# Sequence changes in a minibinder against bacterial glutathione transferase

The target is a bacterial glutathione transferase.

Target sequence: MALTLYVDRFWISPYAMSAFVALTEKGAMFETKEIGLDKKEHQQATYLAHTGRIPSLKHDDFWLAESSAIGEYVEERLSGPRIYPADMKERALCREIQAWIRSDFMPLREERATTTIWYERAKSPLSEKAKHAAERLIHGVSQLLKPGQLHLFANWCIADTDLALMLQRLNLNGDVLPVGLKTYAENQWKRPSVRAWNNRQRPPYVAY

Starting binder sequence: MSKELKELYEKLKEVIEELKKLNLYDIDYHVELKKNGYKLDIYGDKDIDYILGEILDKKGNQKRQIRYKRK

Here is the predicted structure of the unmutated complex.
Amino acid sequence: MALTLYVDRFWISPYAMSAFVALTEKGAMFETKEIGLDKKEHQQATYLAHTGRIPSLKHDDFWLAESSAIGEYVEERLSGPRIYPADMKERALCREIQAWIRSDFMPLREERATTTIWYERAKSPLSEKAKHAAERLIHGVSQLLKPGQLHLFANWCIADTDLALMLQRLNLNGDVLPVGLKTYAENQWKRPSVRAWNNRQRPPYVAY
Amino acid sequence: MSKELKELYEKLKEVIEELKKLNLYDIDYHVELKKNGYKLDIYGDKDIDYILGEILDKKGNQKRQIRYKRK
């Protein structure tokens, strides 16, 4: 059986990163294929993702979009290390965190887009609206992460990567972040799966 | 999997096994090899319990990967 993960050619999509890290941490045997959104390659007839978006997973003739759906699919379908918590309540909170950071914090995500992580750092301080969003994020995360805590739960899970990316939007751009959350995010950034994503050779950015 | 990719995969496994024999548990490392237009990357981290190996094509797409328990 063949697995292919479709990612953006700039390697900046937080959702493509989540799927990539999930598959890598699962120990899956898979290939990646780049899709140029700036070249409208996601609109070609051979790209059969139901949403028409990145990421998508192709498993033989089966196509699945949405990074969280991809993560759940590979957890259930493939053998290997867990990427979601075994404990039911921890697993529910893992999904809550993923949904939360994907649906909230728009001012922060706009002013600290992932291009500021992998291309060029932000050049302006956060607006008051984005600063307030960052404060809300920090407050909520601090309910789950105590100082010195390495993971959200007993073991690493995919929400650790997804959350660390949100925090790295702040940390890597020199925005205010409590030292405990900075350390947590930096520790997550050291994982081989994340380093593999970070080390990708990226072409000059073209806005789309 | 092409014959070339099978050979590179076996090479990647061999290199990772040699790295494990060195017992480099107290350092972070990134080993990069280039062969026939492919790039082989190996990542180890002192605080993480696995070693990651990748085979990347000329465009930078992952063609294969392997996850080894580091101990």

All structures and binding outcomes here are computed rather than measured.

## Round 1

Binder lysine 63, in strand 4, changes to phenylalanine. The lysine forms a salt bridge with target Glu31. For this variant, predicted affinity falls relative to the starting design, which remains the running best. The ring meets target Phe20, Phe30, Thr32 and Arg200, but apparently does not make up for the salt bridge and for contacts lost elsewhere.

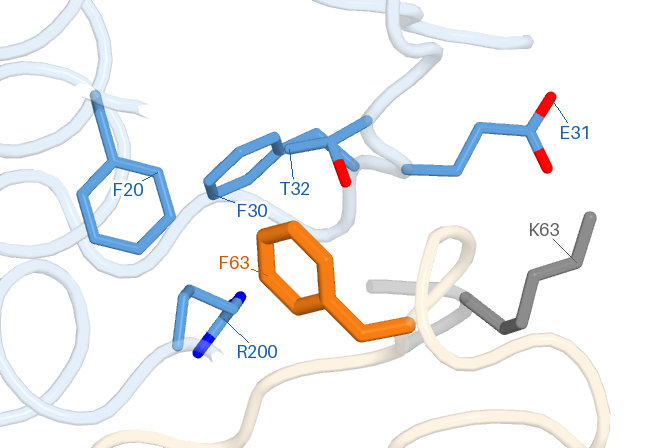
Lysine 63 (gray) to phenylalanine (orange), with target Phe20, Phe30, Glu31, Thr32 and Arg200 in blue. Here and below, any dashes link polar atoms that lie close in one sampled model; the text goes by what most predictions agree on, which may be fewer bonds.

## Round 2

Binder tyrosine 50 and arginine 67 both change to aspartate. Tyr50 hydrogen-bonds to target Glu25 and Ser193, and Arg67 forms a salt bridge with the same glutamate. Predicted status: affinity greatly diminished versus the running best, which stands. No reliable bound arrangement emerges, plausibly because two acids replace the partners of an acidic target residue.

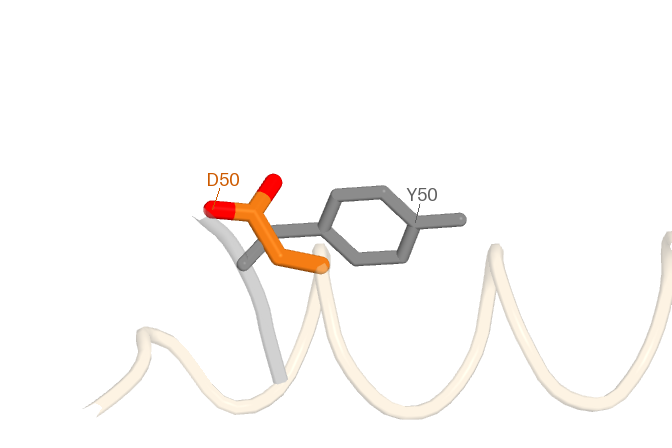
Tyrosine 50 to aspartate, with the old binder laid onto the new pose.

## Round 3

Binder glycine 44 changes to tyrosine and glycine 60 to isoleucine. Their backbones hydrogen-bond to target Arg195 and Arg200, respectively. The model says the pair severely weakens the interface, and it is dropped. The binder's placement becomes uncertain. One or both sites may need glycine's small size or backbone freedom.

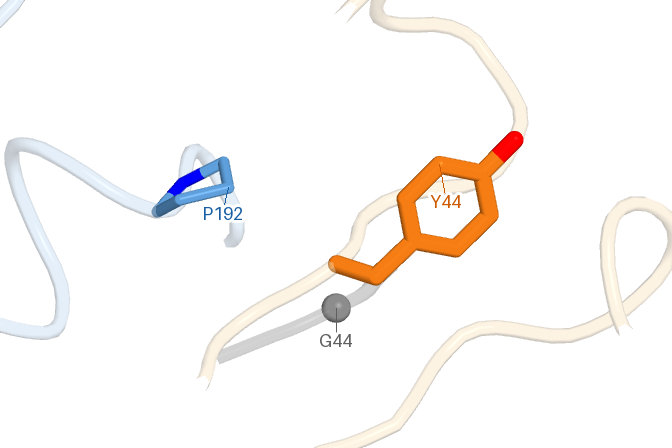
Glycine 44 to tyrosine, with target Pro192.

## Round 4

Binder leucine 8 and arginine 64 both change to alanine. Leu8, in the helix, has no steady target contact, while Arg64 touches target Met29 and pairs with Glu31. Once both alanines are in the sequence, predicted affinity is higher, and this becomes the running best. Ala8 also lacks steady contact, and Ala64 only grazes target Met29 and Phe30. The contacts do not explain the gain, and neither change can be credited alone.

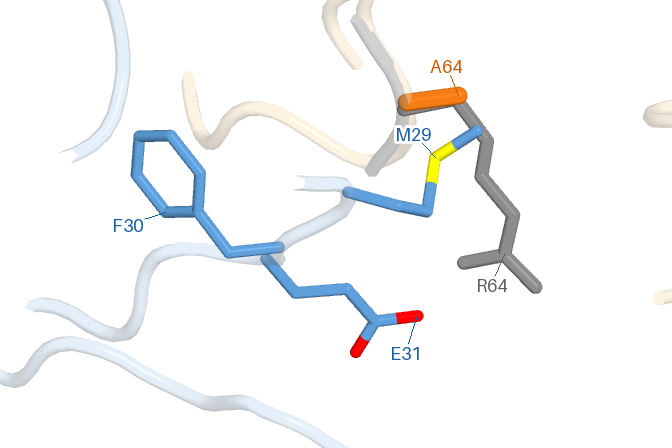
Arginine 64 to alanine, with target Met29, Phe30 and Glu31.

## Round 5

Binder glutamine 65, in strand 4, changes to leucine. The glutamine hydrogen-bonds to target Thr24 and rests against Phe30. The change leaves a much weaker predicted binder and is discarded. Leu65 touches target Thr24 and Gly27, and binder Gln62 loses its backbone pairing with target Thr32. A polar side chain here may help align the strand.

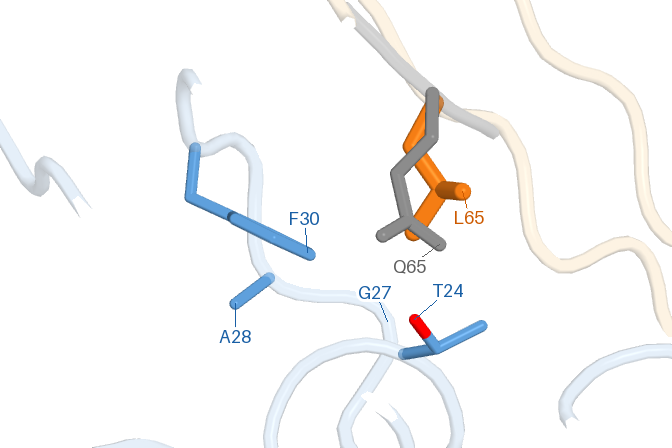
Glutamine 65 to leucine, with target Thr24, Gly27, Ala28 and Phe30.

## Round 6

Binder tyrosine 9, which reaches from the helix to target Met29, changes to alanine. Predicted affinity falls sharply relative to the running best, so tyrosine stays. Ala9 has no steady target contact, suggesting that the ring's cover over the nonpolar methionine matters.

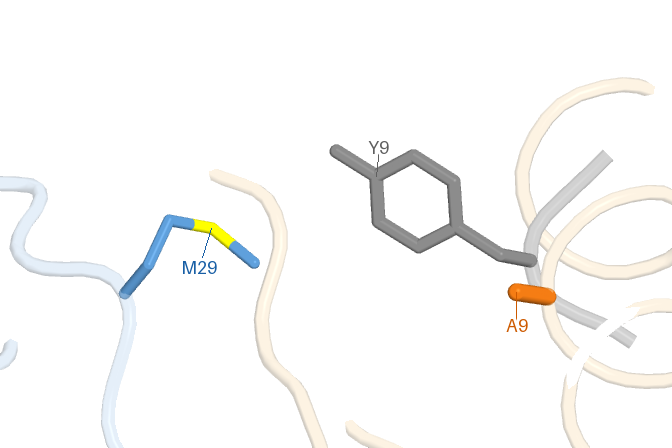
Tyrosine 9 to alanine, with target Met29.

## Round 7

Binder tyrosine 43 and glutamate 54 both change to leucine. Tyr43 lies against target Pro192, Arg195 and Ala196 and hydrogen-bonds to Asn199, while Glu54 pairs with target Arg200. Predicted status: affinity diminished versus the running best, so neither is kept. Leu43 still touches target Pro192 and Arg195, and Leu54 just brushes target Ala196. The smaller contact surface, the missing salt bridge or both may be responsible.

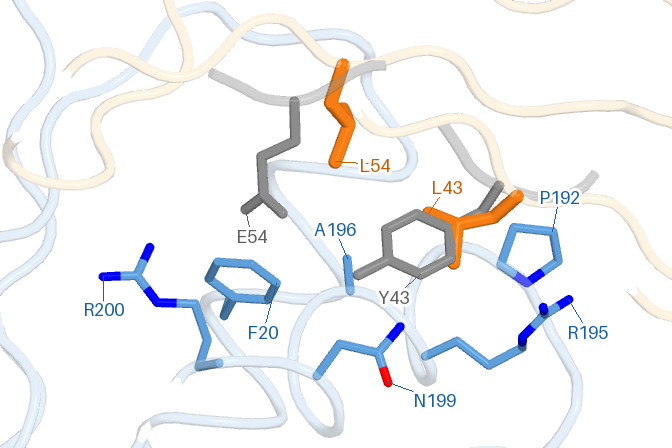
Tyrosine 43 and glutamate 54 to leucine, with target Pro192, Arg195, Ala196, Asn199 and Arg200.

## Round 8

Binder alanine 64 changes to isoleucine and arginine 67 to asparagine. Ala64 grazes target Met29 and Phe30, while Arg67 pairs with target Glu25 and touches Gly27 and Pro81. The model says these changes greatly weaken the interface, and both are dropped. Ile64 remains marginal. Asn67 touches target Gly27 and hydrogen-bonds to the Thr24 backbone, but the lost salt bridge is a likely cost.

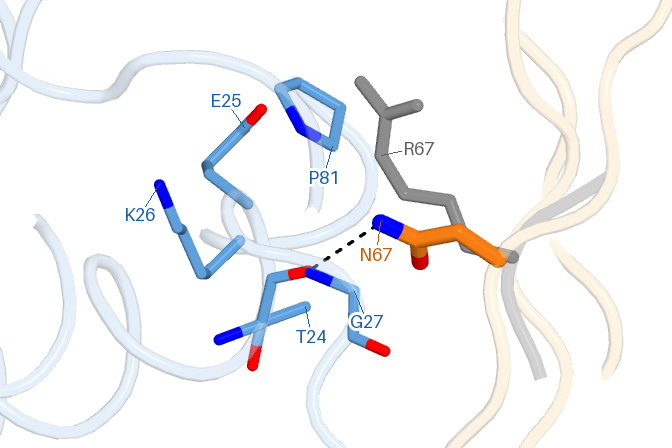
Arginine 67 to asparagine, with target Thr24, Glu25, Gly27 and Pro81.

## Round 9

Binder tyrosine 43, in strand 2, changes to glutamine. The tyrosine spans the target helix from Pro192 to Asn199. With glutamine in place, expected affinity is far lower, and the running best stands. Gln43 hydrogen-bonds to target Arg195, but binder Tyr29 and Gly44 lose their backbone bonds to that arginine. A flexible amide seems a poor substitute for the broad ring.

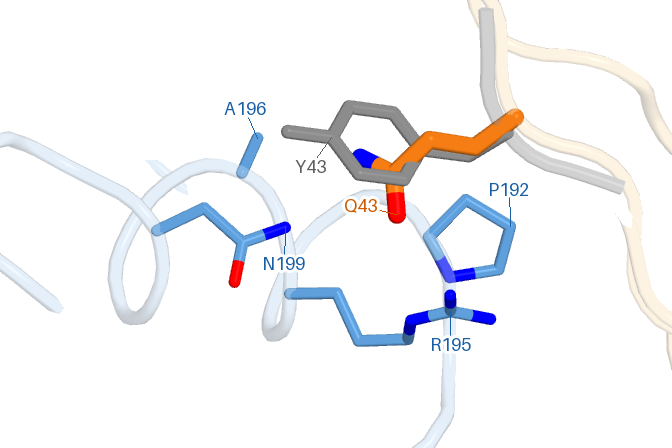
Tyrosine 43 to glutamine, with target Pro192, Arg195, Ala196 and Asn199.

## Round 10

Binder leucine 56 changes to glycine and lysine 59 to leucine. They lightly touch target Arg200 and Glu34, respectively. The pair leaves a far weaker predicted binder and is discarded. The model cannot place it with confidence. Such light contacts hardly explain the loss, though glycine may destabilize strand 3.

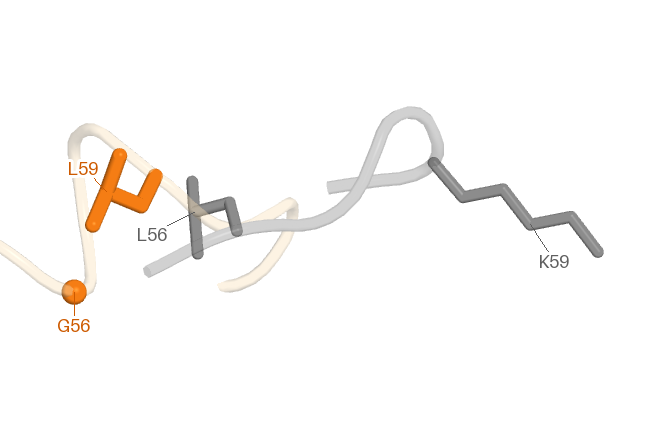
Leucine 56 to glycine and lysine 59 to leucine, with the old binder laid onto the new pose.

## Round 11

Binder leucine 52, in strand 3, changes to valine. The leucine sits against target Thr24 and Pro192. Predicted affinity falls steeply relative to the running best, so leucine stays. Val52 touches the same residues, leaving the drop unexplained by contacts alone. Its shorter, beta-branched side chain may fill the space less well.

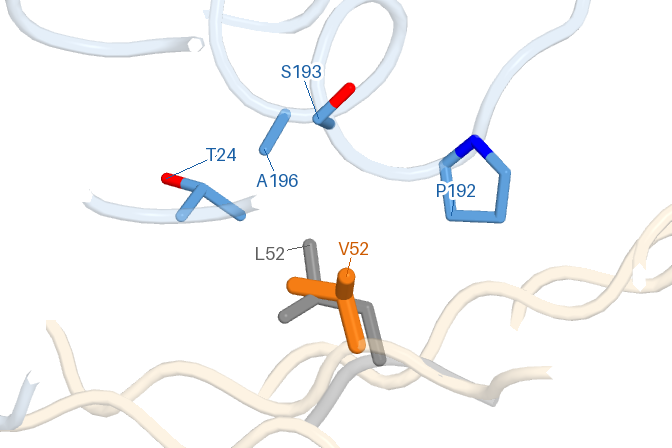
Leucine 52 to valine, with target Thr24, Pro192, Ser193 and Ala196.

## Round 12

Binder glutamine 62 changes to serine and lysine 63 to tyrosine. Gln62 touches and hydrogen-bonds to target Phe30 and Thr32, and Lys63 pairs with target Glu31. Predicted status: affinity greatly diminished, with the running best unchanged. Ser62 holds target Thr32 but loses Phe30, while Tyr63 meets target Glu31 without a complementary charge. Either loss could contribute.

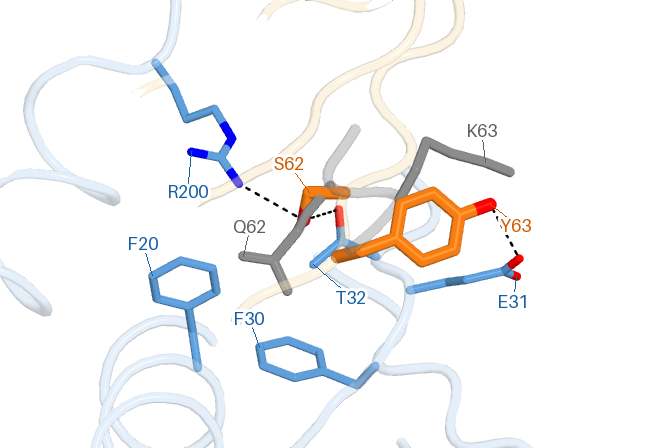
Glutamine 62 to serine and lysine 63 to tyrosine, with target Phe30, Glu31 and Thr32.

## Round 13

Binder aspartate 45, a loop residue skimming target Lys190 and Arg195, changes to alanine. The model says this strengthens the interface, and the variant becomes the running best. Ala45 settles against target Pro192, binder Tyr43 gains packing with target Asn199, and binder Lys46 no longer sits near target Lys190. Closer nonpolar contact and less charge repulsion may both help.

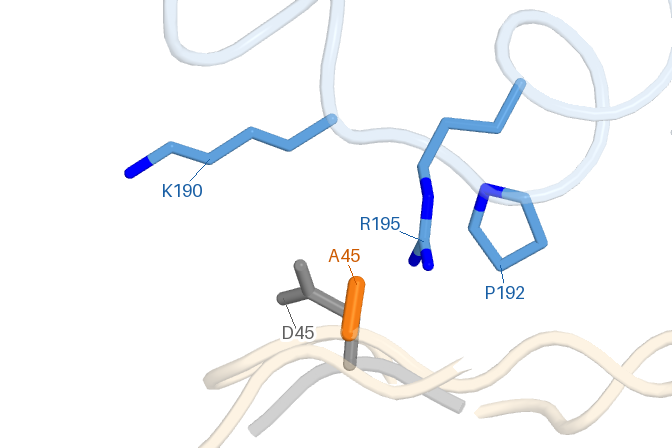
Aspartate 45 to alanine, with target Lys190, Pro192 and Arg195.

## Round 14

Binder glutamine 62 changes to leucine and glutamine 65 to asparagine. Both touch target Phe30, with Gln62 hydrogen-bonding to its backbone and Gln65 to target Thr24. Once both changes are in, predicted affinity is higher, and they enter the running best. Leu62 lies against target Phe30 and Thr32, preserving the backbone pairing with Thr32. Asn65 hydrogen-bonds to the target backbone at Ala28 and Phe30. Nonpolar packing and a shorter amide may suit this stretch, but their contributions cannot be separated.

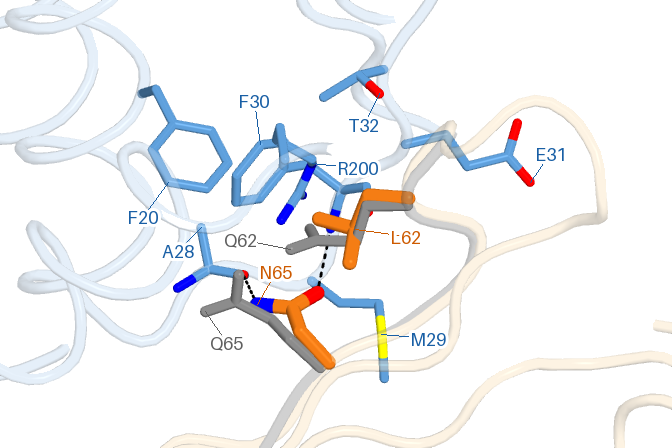
Glutamine 62 to leucine and glutamine 65 to asparagine, with target Ala28, Met29, Phe30 and Thr32.

## Round 15

Binder glutamate 54, which forms a salt bridge from strand 3 to target Arg200, changes to alanine. This leaves a much weaker predicted binder, so glutamate stays. No dependable bound structure results. The charge pair probably anchors the binder, consistent with round 7.

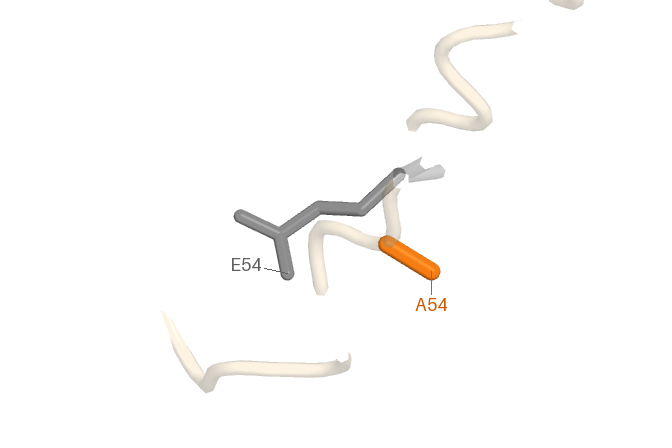
Glutamate 54 to alanine, with the old binder laid onto the new pose.

## Round 16

Binder tyrosine 43 changes to phenylalanine. The tyrosine covers target Pro192, Arg195, Ala196 and Asn199, hydrogen-bonding to the last. Predicted affinity stays about level, and the running best keeps tyrosine. Phe43 covers the same residues without the hydrogen bond, suggesting that the ring matters more than the hydroxyl.

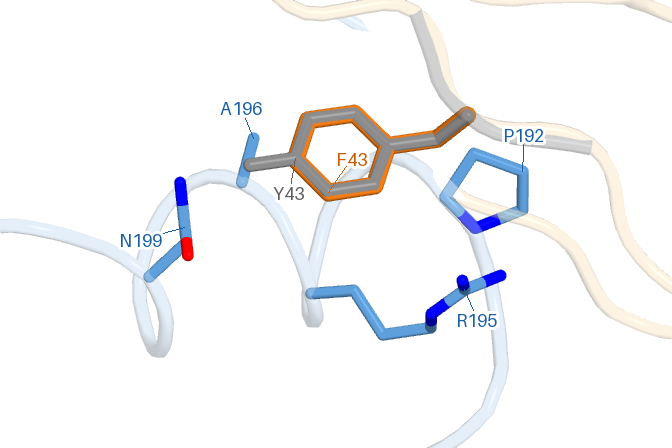
Tyrosine 43 to phenylalanine, with target Pro192, Arg195, Ala196 and Asn199.

## Round 17

Binder leucine 52 changes to lysine and leucine 62 to histidine. Leu52 touches target Thr24 and Pro192, and Leu62 touches target Phe30 and Thr32. Predicted status: affinity greatly diminished versus the running best, so both are dropped. The new residues keep those partners, with Lys52 adding target Ala196 and His62 adding target Phe20 and a bond to the Phe30 backbone. Partly burying lysine's charge may be costly, as may binder Asn65 losing its own bond to that backbone.

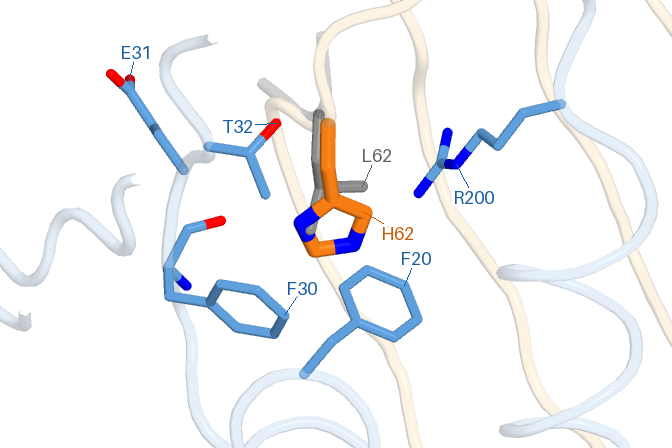
Leucine 62 to histidine, with target Phe20, Phe30 and Thr32.

## Round 18

Binder asparagine 61 changes to lysine and asparagine 65 to glutamine. Asn61 hydrogen-bonds to target Thr32, and Asn65 to the target backbone at Ala28 and Phe30. The model says the pair weakens the interface, and it is not kept. Lys61 has no steady target contact, Gln65 returns to target Thr24, and binder Leu56 and Gly60 lose contact with target Arg200. The loop may loosen, though neither change is isolated.

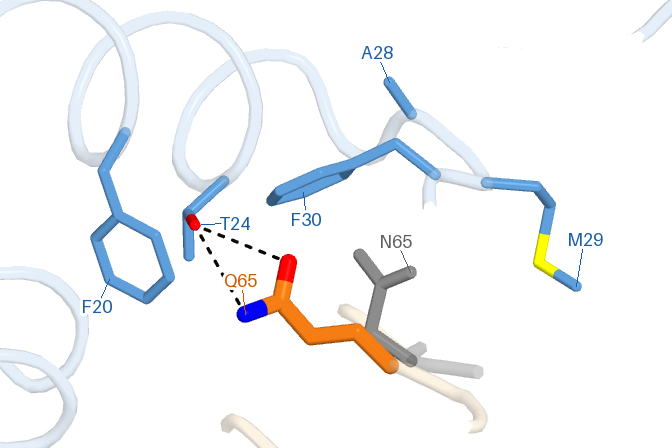
Asparagine 65 to glutamine, with target Thr24, Ala28, Met29 and Phe30.

## The overall best and what this target favors

The best design comes from round 14 and is predicted to bind far better than the start. It carries leucine 8, aspartate 45 and arginine 64 to alanine, glutamine 62 to leucine, and glutamine 65 to asparagine.

Final binder sequence: MSKELKEAYEKLKEVIEELKKLNLYDIDYHVELKKNGYKLDIYGAKDIDYILGEILDKKGNLKANIRYKRK

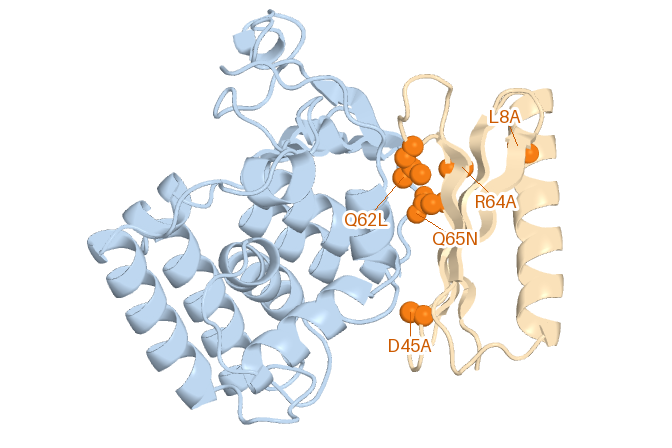
The final complex, with the target pale blue, the binder pale orange and side chains that differ from the start as orange spheres.

Around target Pro192, the predictions favor an aromatic ring at binder position 43, alanine over aspartate at 45, and leucine at 52. They also favor binder Tyr9 against target Met29, and salt bridges from binder Glu54 and Lys63 to target Arg200 and Glu31, respectively.

Paired changes give less certain support to binder Tyr50 and Arg67 beside target Glu25, glycines at binder positions 44 and 60, and binder Asn61, Leu62 and Asn65 along the target stretch from Ala28 to Thr32.

In the binder, the predictions argue against acids facing target Glu25, valine or possibly lysine at 52, leucine at 65, and trading the charges at 54 or 63 for nonpolar side chains.